# Mutations in a minibinder against ribosomal protein uS9

The starting design was a 63-residue minibinder with two helices joined by a loop, and it had no reliable placement on its target, small ribosomal subunit protein uS9 from Chlorobium phaeovibrioides. Every structure and binding outcome described here was predicted by computation, not measured.

Target sequence: MKEVIDTVGRRKTSVARVFMTPGKGRVIINKLPAEEYFKDEVKCRVALRPLVLAEKTEDFDIKVNVHGGGISGQSGAVSLAIARALAETDDSVRAVFKPERLLTRDPRMVERKKFGRKKARKSFQFSKR

Starting design: QKHLSKAERKRELRRKLATAEELIRDFEEDLAEGDGGEAGEHDRSEIAYLKRMRARLKAALAQ

Predicted starting complex, target first:
Amino acid sequence: MKEVIDTVGRRKTSVARVFMTPGKGRVIINKLPAEEYFKDEVKCRVALRPLVLAEKTEDFDIKVNVHGGGISGQSGAVSLAIARALAETDDSVRAVFKPERLLTRDPRMVERKKFGRKKARKSFQFSKR
Amino acid sequence: QKHLSKAERKRELRRKLATAEELIRDFEEDLAEGDGGEAGEHDRSEIAYLKRMRARLKAALAQ
Repeated sequence: MKEVIDTVGRRKTSVARVFMTPGKGRVIINKLPAEEYFKDEVKCRVALRPLVLAEKTEDFDIKVNVHGGGISGQSGAVSLAIARALAETDDSVRAVFKPERLLTRDPRMVERKKFGRKKARKSFQFSKR
Repeated sequence: QKHLSKAERKRELRRKLATAEELIRDFEEDLAEGDGGEAGEHDRSEIAYLKRMRARLKAALAQ
């Protein structure tokens, strides 16, 4: 079964949504090849860095919709979305991404429950049904 | 095979260097705003990568 992996990366006001399928390494950003969208090798390298680190540059076809912010924020948002997509296909890539700090969230419990522990506890116990 | 004049190669290297420095500034500003609390690790990784690229570009221009 061929499934599309759908992830989101956010960086400040930039939001990138990635749709990844098995393929031959085609990357399309906002209807343009990635190289045409960024028009700069450096910016493109930042956006696609997770693919290079995982050594999967030719394993998938990737479509990205990105909006908001400037080009640097968008490059970061795309990178985060791609890293999350790769981690969904293969848990072992998380070991590659952790040392490089490419995953977006530190799953600390306090940070996740920023709106208050008691409210979060009430929400957990209450929202069961 | 590309045949770039020495002057053309230096212009290309300077353009790449300017872009790397622009991106470093953008990521450092994001990190300093505190908005990069949990995303700060990603900002630090991108900054480190870009600083290595900046160093290579500066060395190439110095020749």

Each design was made from, and compared with, the best one so far, called the incumbent. Mutations are always in the binder, and target residues are marked as such.

## Phenylalanine 27 to tryptophan

Enlarging this aromatic residue in the first helix was predicted to leave binding about the same. The binder still lacked a dependable pose, and the mutation was not kept.

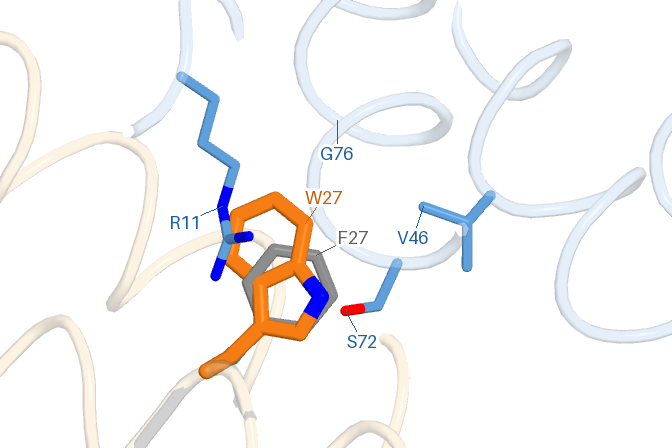
Phenylalanine 27 to tryptophan with target Arg11, Val46, Ser72 and Gly76; close-ups show old side chains in gray, new ones in orange and target residues in blue. In every panel, a dashed line is a polar contact in that particular model; the discussion ignores those that don't recur across predictions.

## Alanine 20 to glutamine, glutamate 38 to asparagine, alanine 39 to proline

These mutations, spread over both helices, were computed to be unfavorable. Proline can disrupt a helix, but neither design had a trustworthy pose, so contacts offered no explanation.

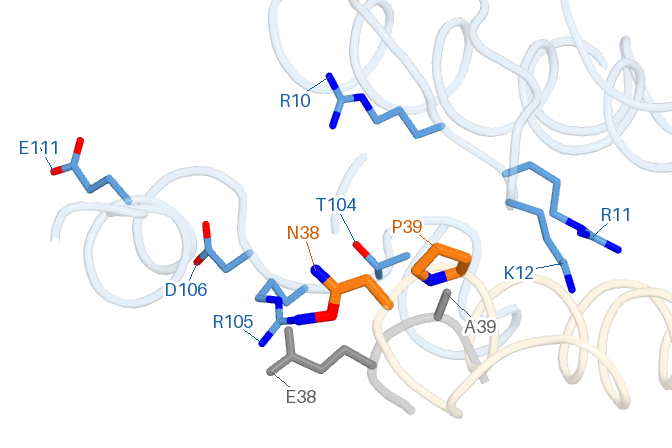
Glutamate 38 to asparagine and alanine 39 to proline, with target Arg10, Arg11, Lys12, Thr104 and Arg105.

## Leucine 23 to tyrosine, aspartate 26 to tyrosine, histidine 42 to aspartate

Two tyrosines in the first helix and an acid in the second were expected to give a weaker binder. Placement remained uncertain, and no single mutation could be blamed.

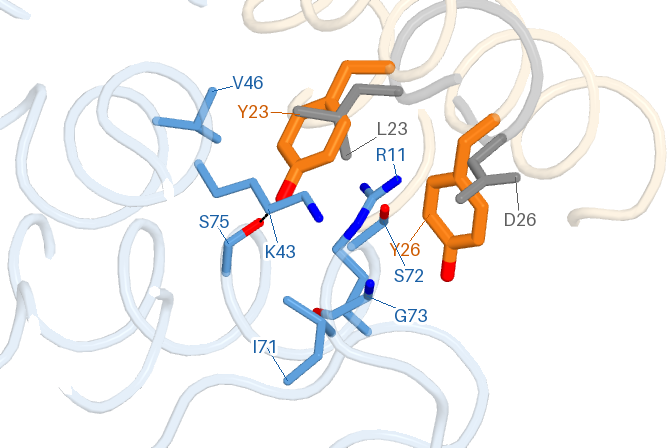
Leucine 23 and aspartate 26 to tyrosine, with target Arg11, Lys43, Val46 and Ser72.

## Aspartate 35 to glutamate

Lengthening this loop acid was predicted to make little difference to binding. No pose emerged, and the starting design remained the incumbent.

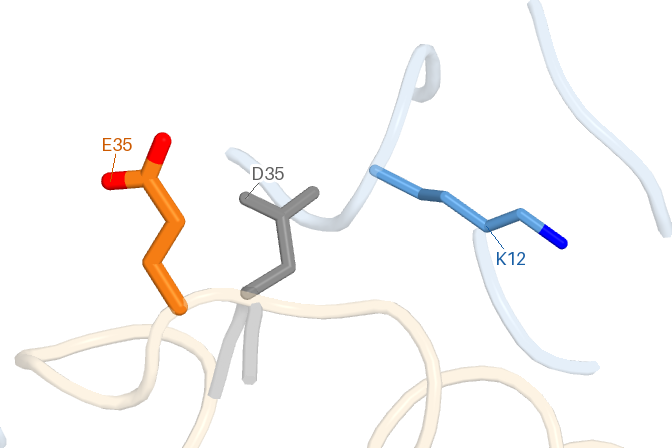
Aspartate 35 to glutamate, with target Lys12.

## Lysine 16 to glutamate

This charge reversal in the first helix was computed to be roughly neutral. The binder still had no settled position, and Lys16 stayed.

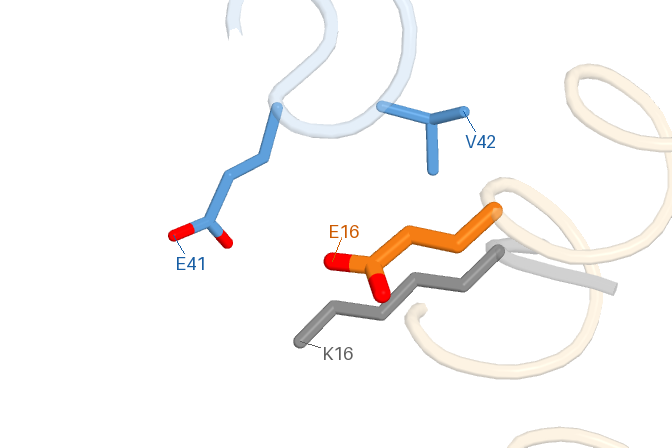
Lysine 16 to glutamate, with target Glu41 and Val42.

## Glutamate 41 to aspartate

Shortening this acid in the second helix was predicted to improve binding greatly. The binder now took a well-defined pose, with Asp41 resting against target Thr104 and hydrogen bonding to it. The shorter side chain may have held its polar end at a better distance, though one contact hardly explained so large a change. This design became the incumbent.

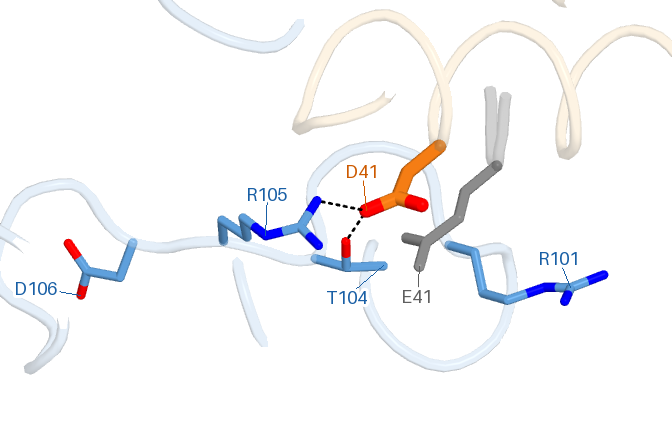
Glutamate 41 to aspartate, with target Arg101, Thr104, Arg105 and Asp106.

## Glutamate 12 to arginine

Arginine at this first-helix position was expected to leave affinity essentially unchanged. Glu12 had lain near the like-charged target Glu41. Arg12 removed that pairing but found no lasting partner, and it was not adopted.

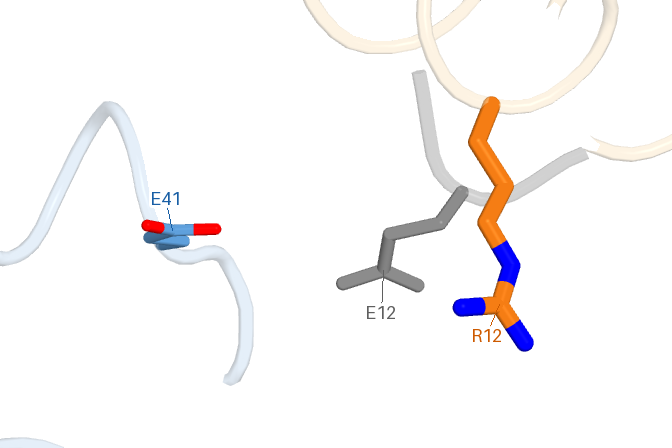
Glutamate 12 to arginine, with target Glu41.

## Glutamate 22 to phenylalanine, aspartate 43 to methionine, methionine 53 to arginine

This combination was predicted to impair binding severely, and the pose was lost. Glu22 in the first helix had formed a salt bridge with target Lys43. In the second, Asp43 had paired with target Arg11, and Met53 had covered target Val42. Each replacement discarded chemistry suited to its partner, so any could have contributed.

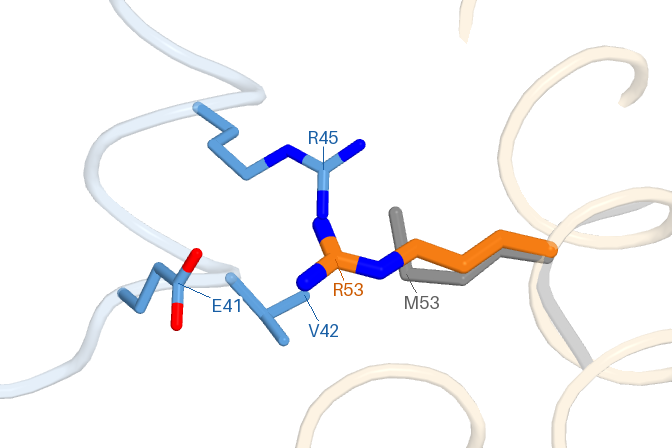
Methionine 53 to arginine, overlaid on the earlier design's pose, with target Glu41, Val42 and Arg45.

## Leucine 23 to lysine

Lysine in this part of the first helix was expected to reduce affinity. Leu23 had nestled against target Val42, Lys43 and Ser72, whereas Lys23 hydrogen bonded to target Ser72 and Ser75. Elsewhere, Glu29 gained a salt bridge with target Lys12, but Asp41 lost its snug fit against target Thr104 and Ser45 its bond to the backbone of target Glu100. The new polar contacts apparently could not repay the lost packing.

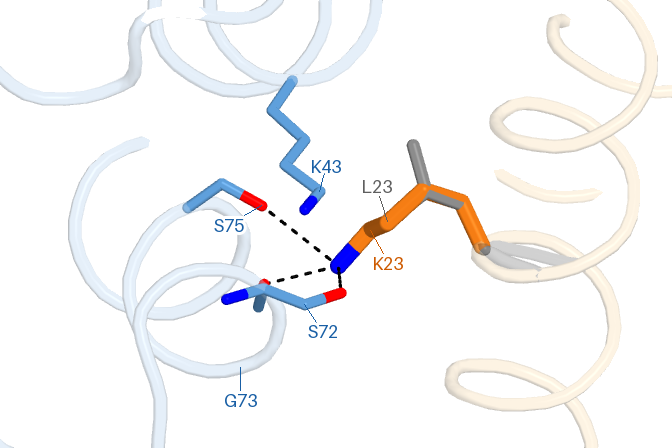
Leucine 23 to lysine, with the old binder overlaid on the new pose beside target Lys43, Ser72, Gly73 and Ser75.

## Phenylalanine 27 to asparagine, glutamate 33 to aspartate, tyrosine 49 to arginine

Together these were computed to be highly unfavorable, leaving no reliable pose. Phe27 had lain against target Arg11, Val46 and Gly76, and Glu33, at the end of the first helix, had formed a salt bridge with target Lys12. Tyr49 in the second helix had leaned on target Arg49. Losing both rings and bringing one arginine up to another were plausible, unseparated causes.

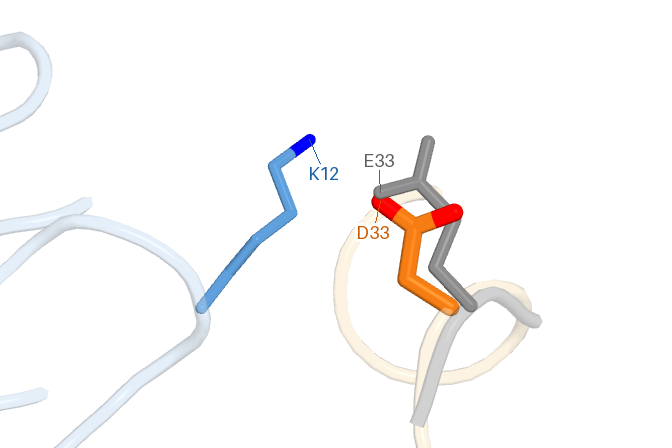
Glutamate 33 to aspartate, overlaid on the earlier design's pose, with target Lys12.

## Lysine 16 to leucine, glutamate 33 to tyrosine, aspartate 41 to serine

The predicted effect of this trio on binding was negligible. Leu16 and Tyr33 kept touching target Val42 and Lys12, respectively, while giving up salt bridges to target Glu41 and Lys12. Ser41 hydrogen bonded to target Thr104, including its backbone, suggesting that a short polar side chain mattered more here than charge. Binder Arg56 also no longer sat near target Arg45, which may have offset some loss. The incumbent stood.

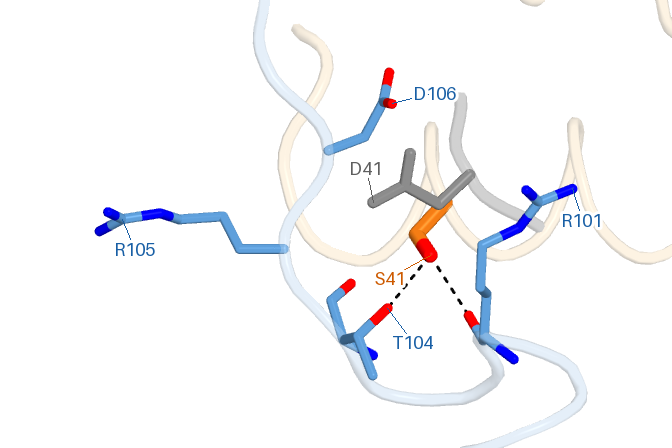
Aspartate 41 to serine, with target Arg101, Thr104, Arg105 and Asp106.

## Threonine 19 to arginine

This first-helix mutation was expected to produce a much weaker binder. Thr19 had hydrogen bonded to target Asp40 while tucked against it and target Val42 and Lys43. With arginine the pose dissolved, probably because the site was too tight for it, despite the acid nearby.

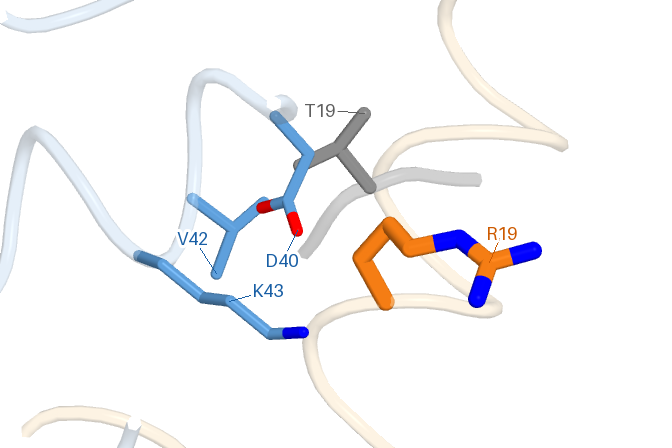
Threonine 19 to arginine, with target Asp40, Val42 and Lys43.

## Histidine 42 to threonine

Threonine at this second-helix position was predicted to impair binding. His42 had fitted against target Ser79 and Leu80, hydrogen bonding to Ser79 and to the backbone of target Leu80 and Leu102. Thr42 only grazed target Arg101 and seemed too short to fill the site. Asp41 also lost its close fit against target Thr104.

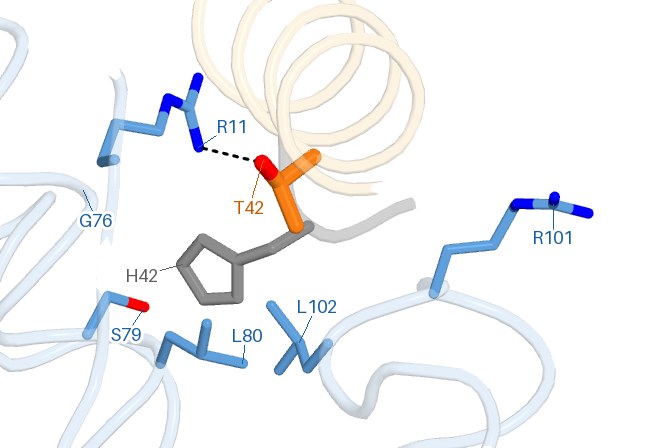
Histidine 42 to threonine, with target Ser79, Leu80, Arg101 and Leu102.

## Histidine 42 to glutamine

The longer glutamine was also computed to be unfavorable. Gln42 replaced the histidine's network with a bond to the backbone of target Gly76. Phe27 slipped off target Val46, Glu38 lost its salt bridge with target Arg84, and Asp41 loosened against target Thr104. Both replacements suggested that the ring's shape and polar atoms positioned the wider interface.

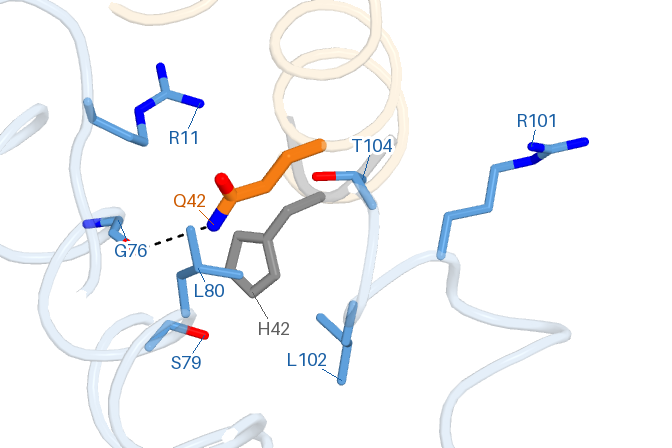
Histidine 42 to glutamine, with target Gly76, Ser79, Leu80 and Leu102.

## Glutamate 38 to tryptophan, serine 45 to proline, tyrosine 49 to aspartate

These second-helix mutations were expected to reduce affinity sharply, and no dependable pose remained. Glu38 had paired with target Arg84 and touched target Leu103. Ser45 had lain against target Leu102 and hydrogen bonded to target Arg49 and the backbone of target Glu100. Those side chains and the Tyr49 ring all went at once, and proline may also have bent the helix.

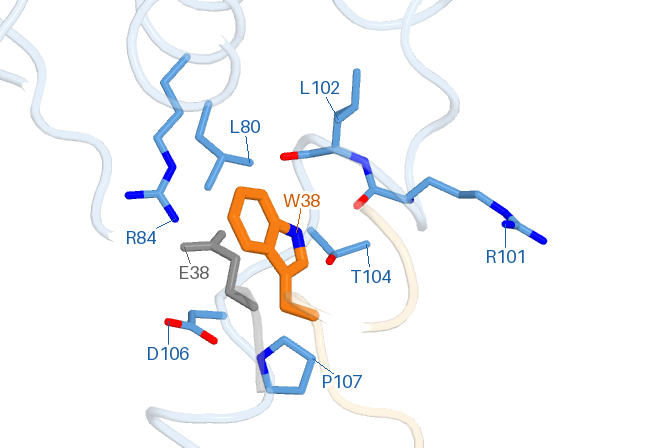
Glutamate 38 to tryptophan, with target Leu80, Arg84, Leu102 and Thr104.

## Glutamate 46 to asparagine

This second-helix mutation was predicted to improve binding. Glu46 had formed a salt bridge with target Arg49 and a hydrogen bond with target Ser79; Asn46 hydrogen bonded to both. A neutral residue may have been easier to bury here than a charged one, although the contacts alone did not explain the gain. The design became the incumbent.

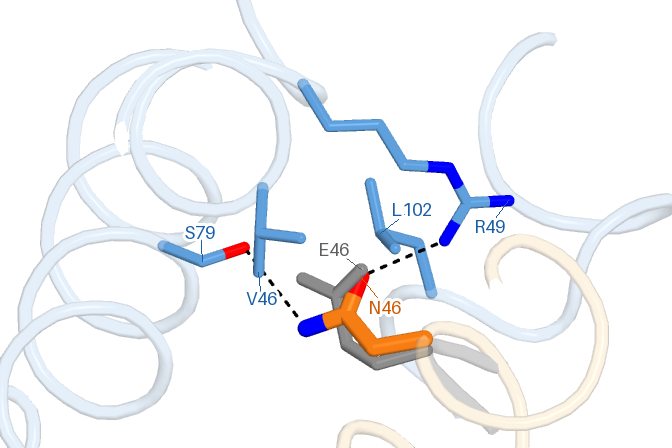
Glutamate 46 to asparagine, with target Val46, Arg49, Ser79 and Leu102.

## Phenylalanine 27 to leucine, glutamate 33 to isoleucine, asparagine 46 to leucine

These aliphatic replacements were expected to yield a binder of similar strength. Leu27 lost the ring's contact with target Val46 and Gly76, while Ile33 still touched target Lys12. Leu46 traded hydrogen bonds for contact with target Val46, perhaps compensating for Leu27. Asp26 also eased away from target Ser72, and Ser45 stopped bonding to target Arg49. None was carried forward.

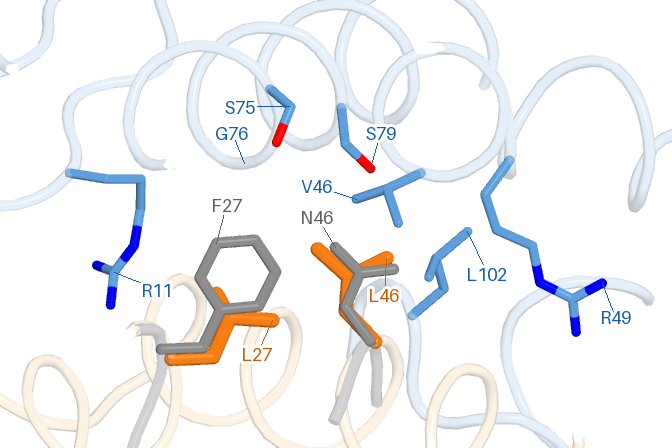
Asparagine 46 and phenylalanine 27 to leucine, with target Val46, Arg49, Gly76 and Ser79.

## Leucine 23 to tyrosine, glutamate 38 to tryptophan, serine 45 to proline

This set was computed to be strongly unfavorable, and the binder lost its placement. Tyrosine may have crowded the site Leu23 occupied between target Val42, Lys43 and Ser72. The salt bridge from Glu38 and the Ser45 hydroxyl were again removed. Trp38 and Pro45 had now appeared together in two large predicted losses, but neither had been tested alone.

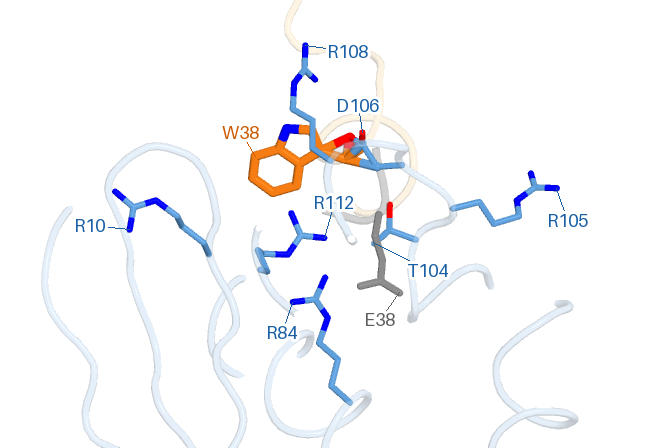
Glutamate 38 to tryptophan, with target Arg84, Thr104, Arg105 and Asp106.

## Glutamate 12 to arginine, threonine 19 to serine, aspartate 35 to glutamate

In combination, these were predicted to improve binding substantially, giving a new incumbent. Arg12 again removed the like-charge pairing with target Glu41. Ser19 kept the bond to target Asp40 and contact with target Val42, with less bulk. In the loop, where Asp35 had had no lasting partner, Glu35 reached target Arg11 and bonded to the backbone of target Lys12.

Elsewhere, Asn46 settled against target Val46, Glu33 no longer leaned on target Lys12, and Glu22 lost a bond to target Ser72 while nearing target Asp40. Credit could not be divided: Ser19 was never tested alone, and the other two had been neutral singly in earlier backgrounds, Glu35 before any pose existed.

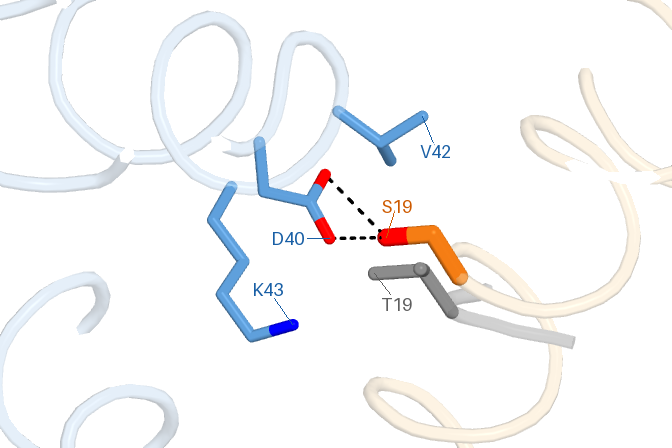
Threonine 19 to serine, with target Asp40, Val42 and Lys43.

## The final design

The overall best design carried Arg12, Ser19, Glu35, Asp41 and Asn46. It had a confidently modelled interface and was expected to be a far stronger binder than the start.

Final design: QKHLSKAERKRRLRRKLASAEELIRDFEEDLAEGEGGEAGDHDRSNIAYLKRMRARLKAALAQ

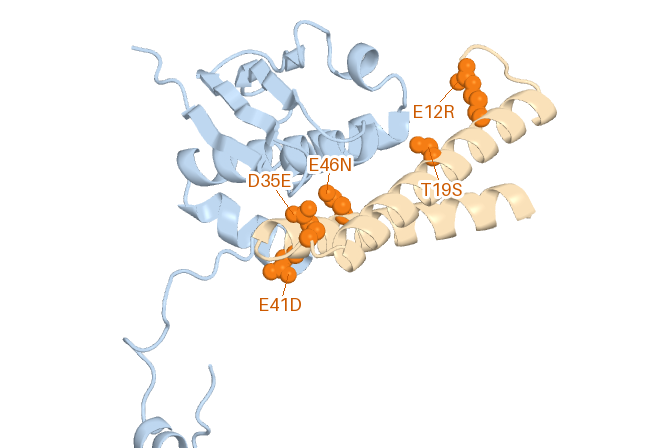
The final complex, with the target in pale blue, the binder in pale orange and side chains that differ from the start as orange spheres.

## What the predictions favored on this target

In the second helix, the predictions favored a short polar residue at binder position 41 against target Thr104, histidine at 42 against target Ser79, Leu80 and Leu102, and asparagine over glutamate at 46 beside target Arg49. In the first helix, they favored a small hydroxyl-bearing residue at 19 by target Asp40, and leucine at 23 against target Val42 and Val46.

Phe27, Tyr49, Leu50 and Met53 also covered that pair of target valines, while Ser45 bonded to target Arg49 and Glu100. Binder acids met the target's basic residues: Glu22 at Lys43, Asp30, Glu35 and Asp43 at Arg11, and Glu38 at Arg84. These roles rested on modelled contacts and combined mutations, so they were less certain.

The clearest things to avoid were arginine at 19, lysine at 23, threonine or glutamine at 42, and a return to glutamate at 41. Proline in the second helix and tryptophan at 38 were suspect, though only in combinations. Overall, the predictions favored modest adjustments of side-chain length that preserved the nonpolar contacts and the histidine's network.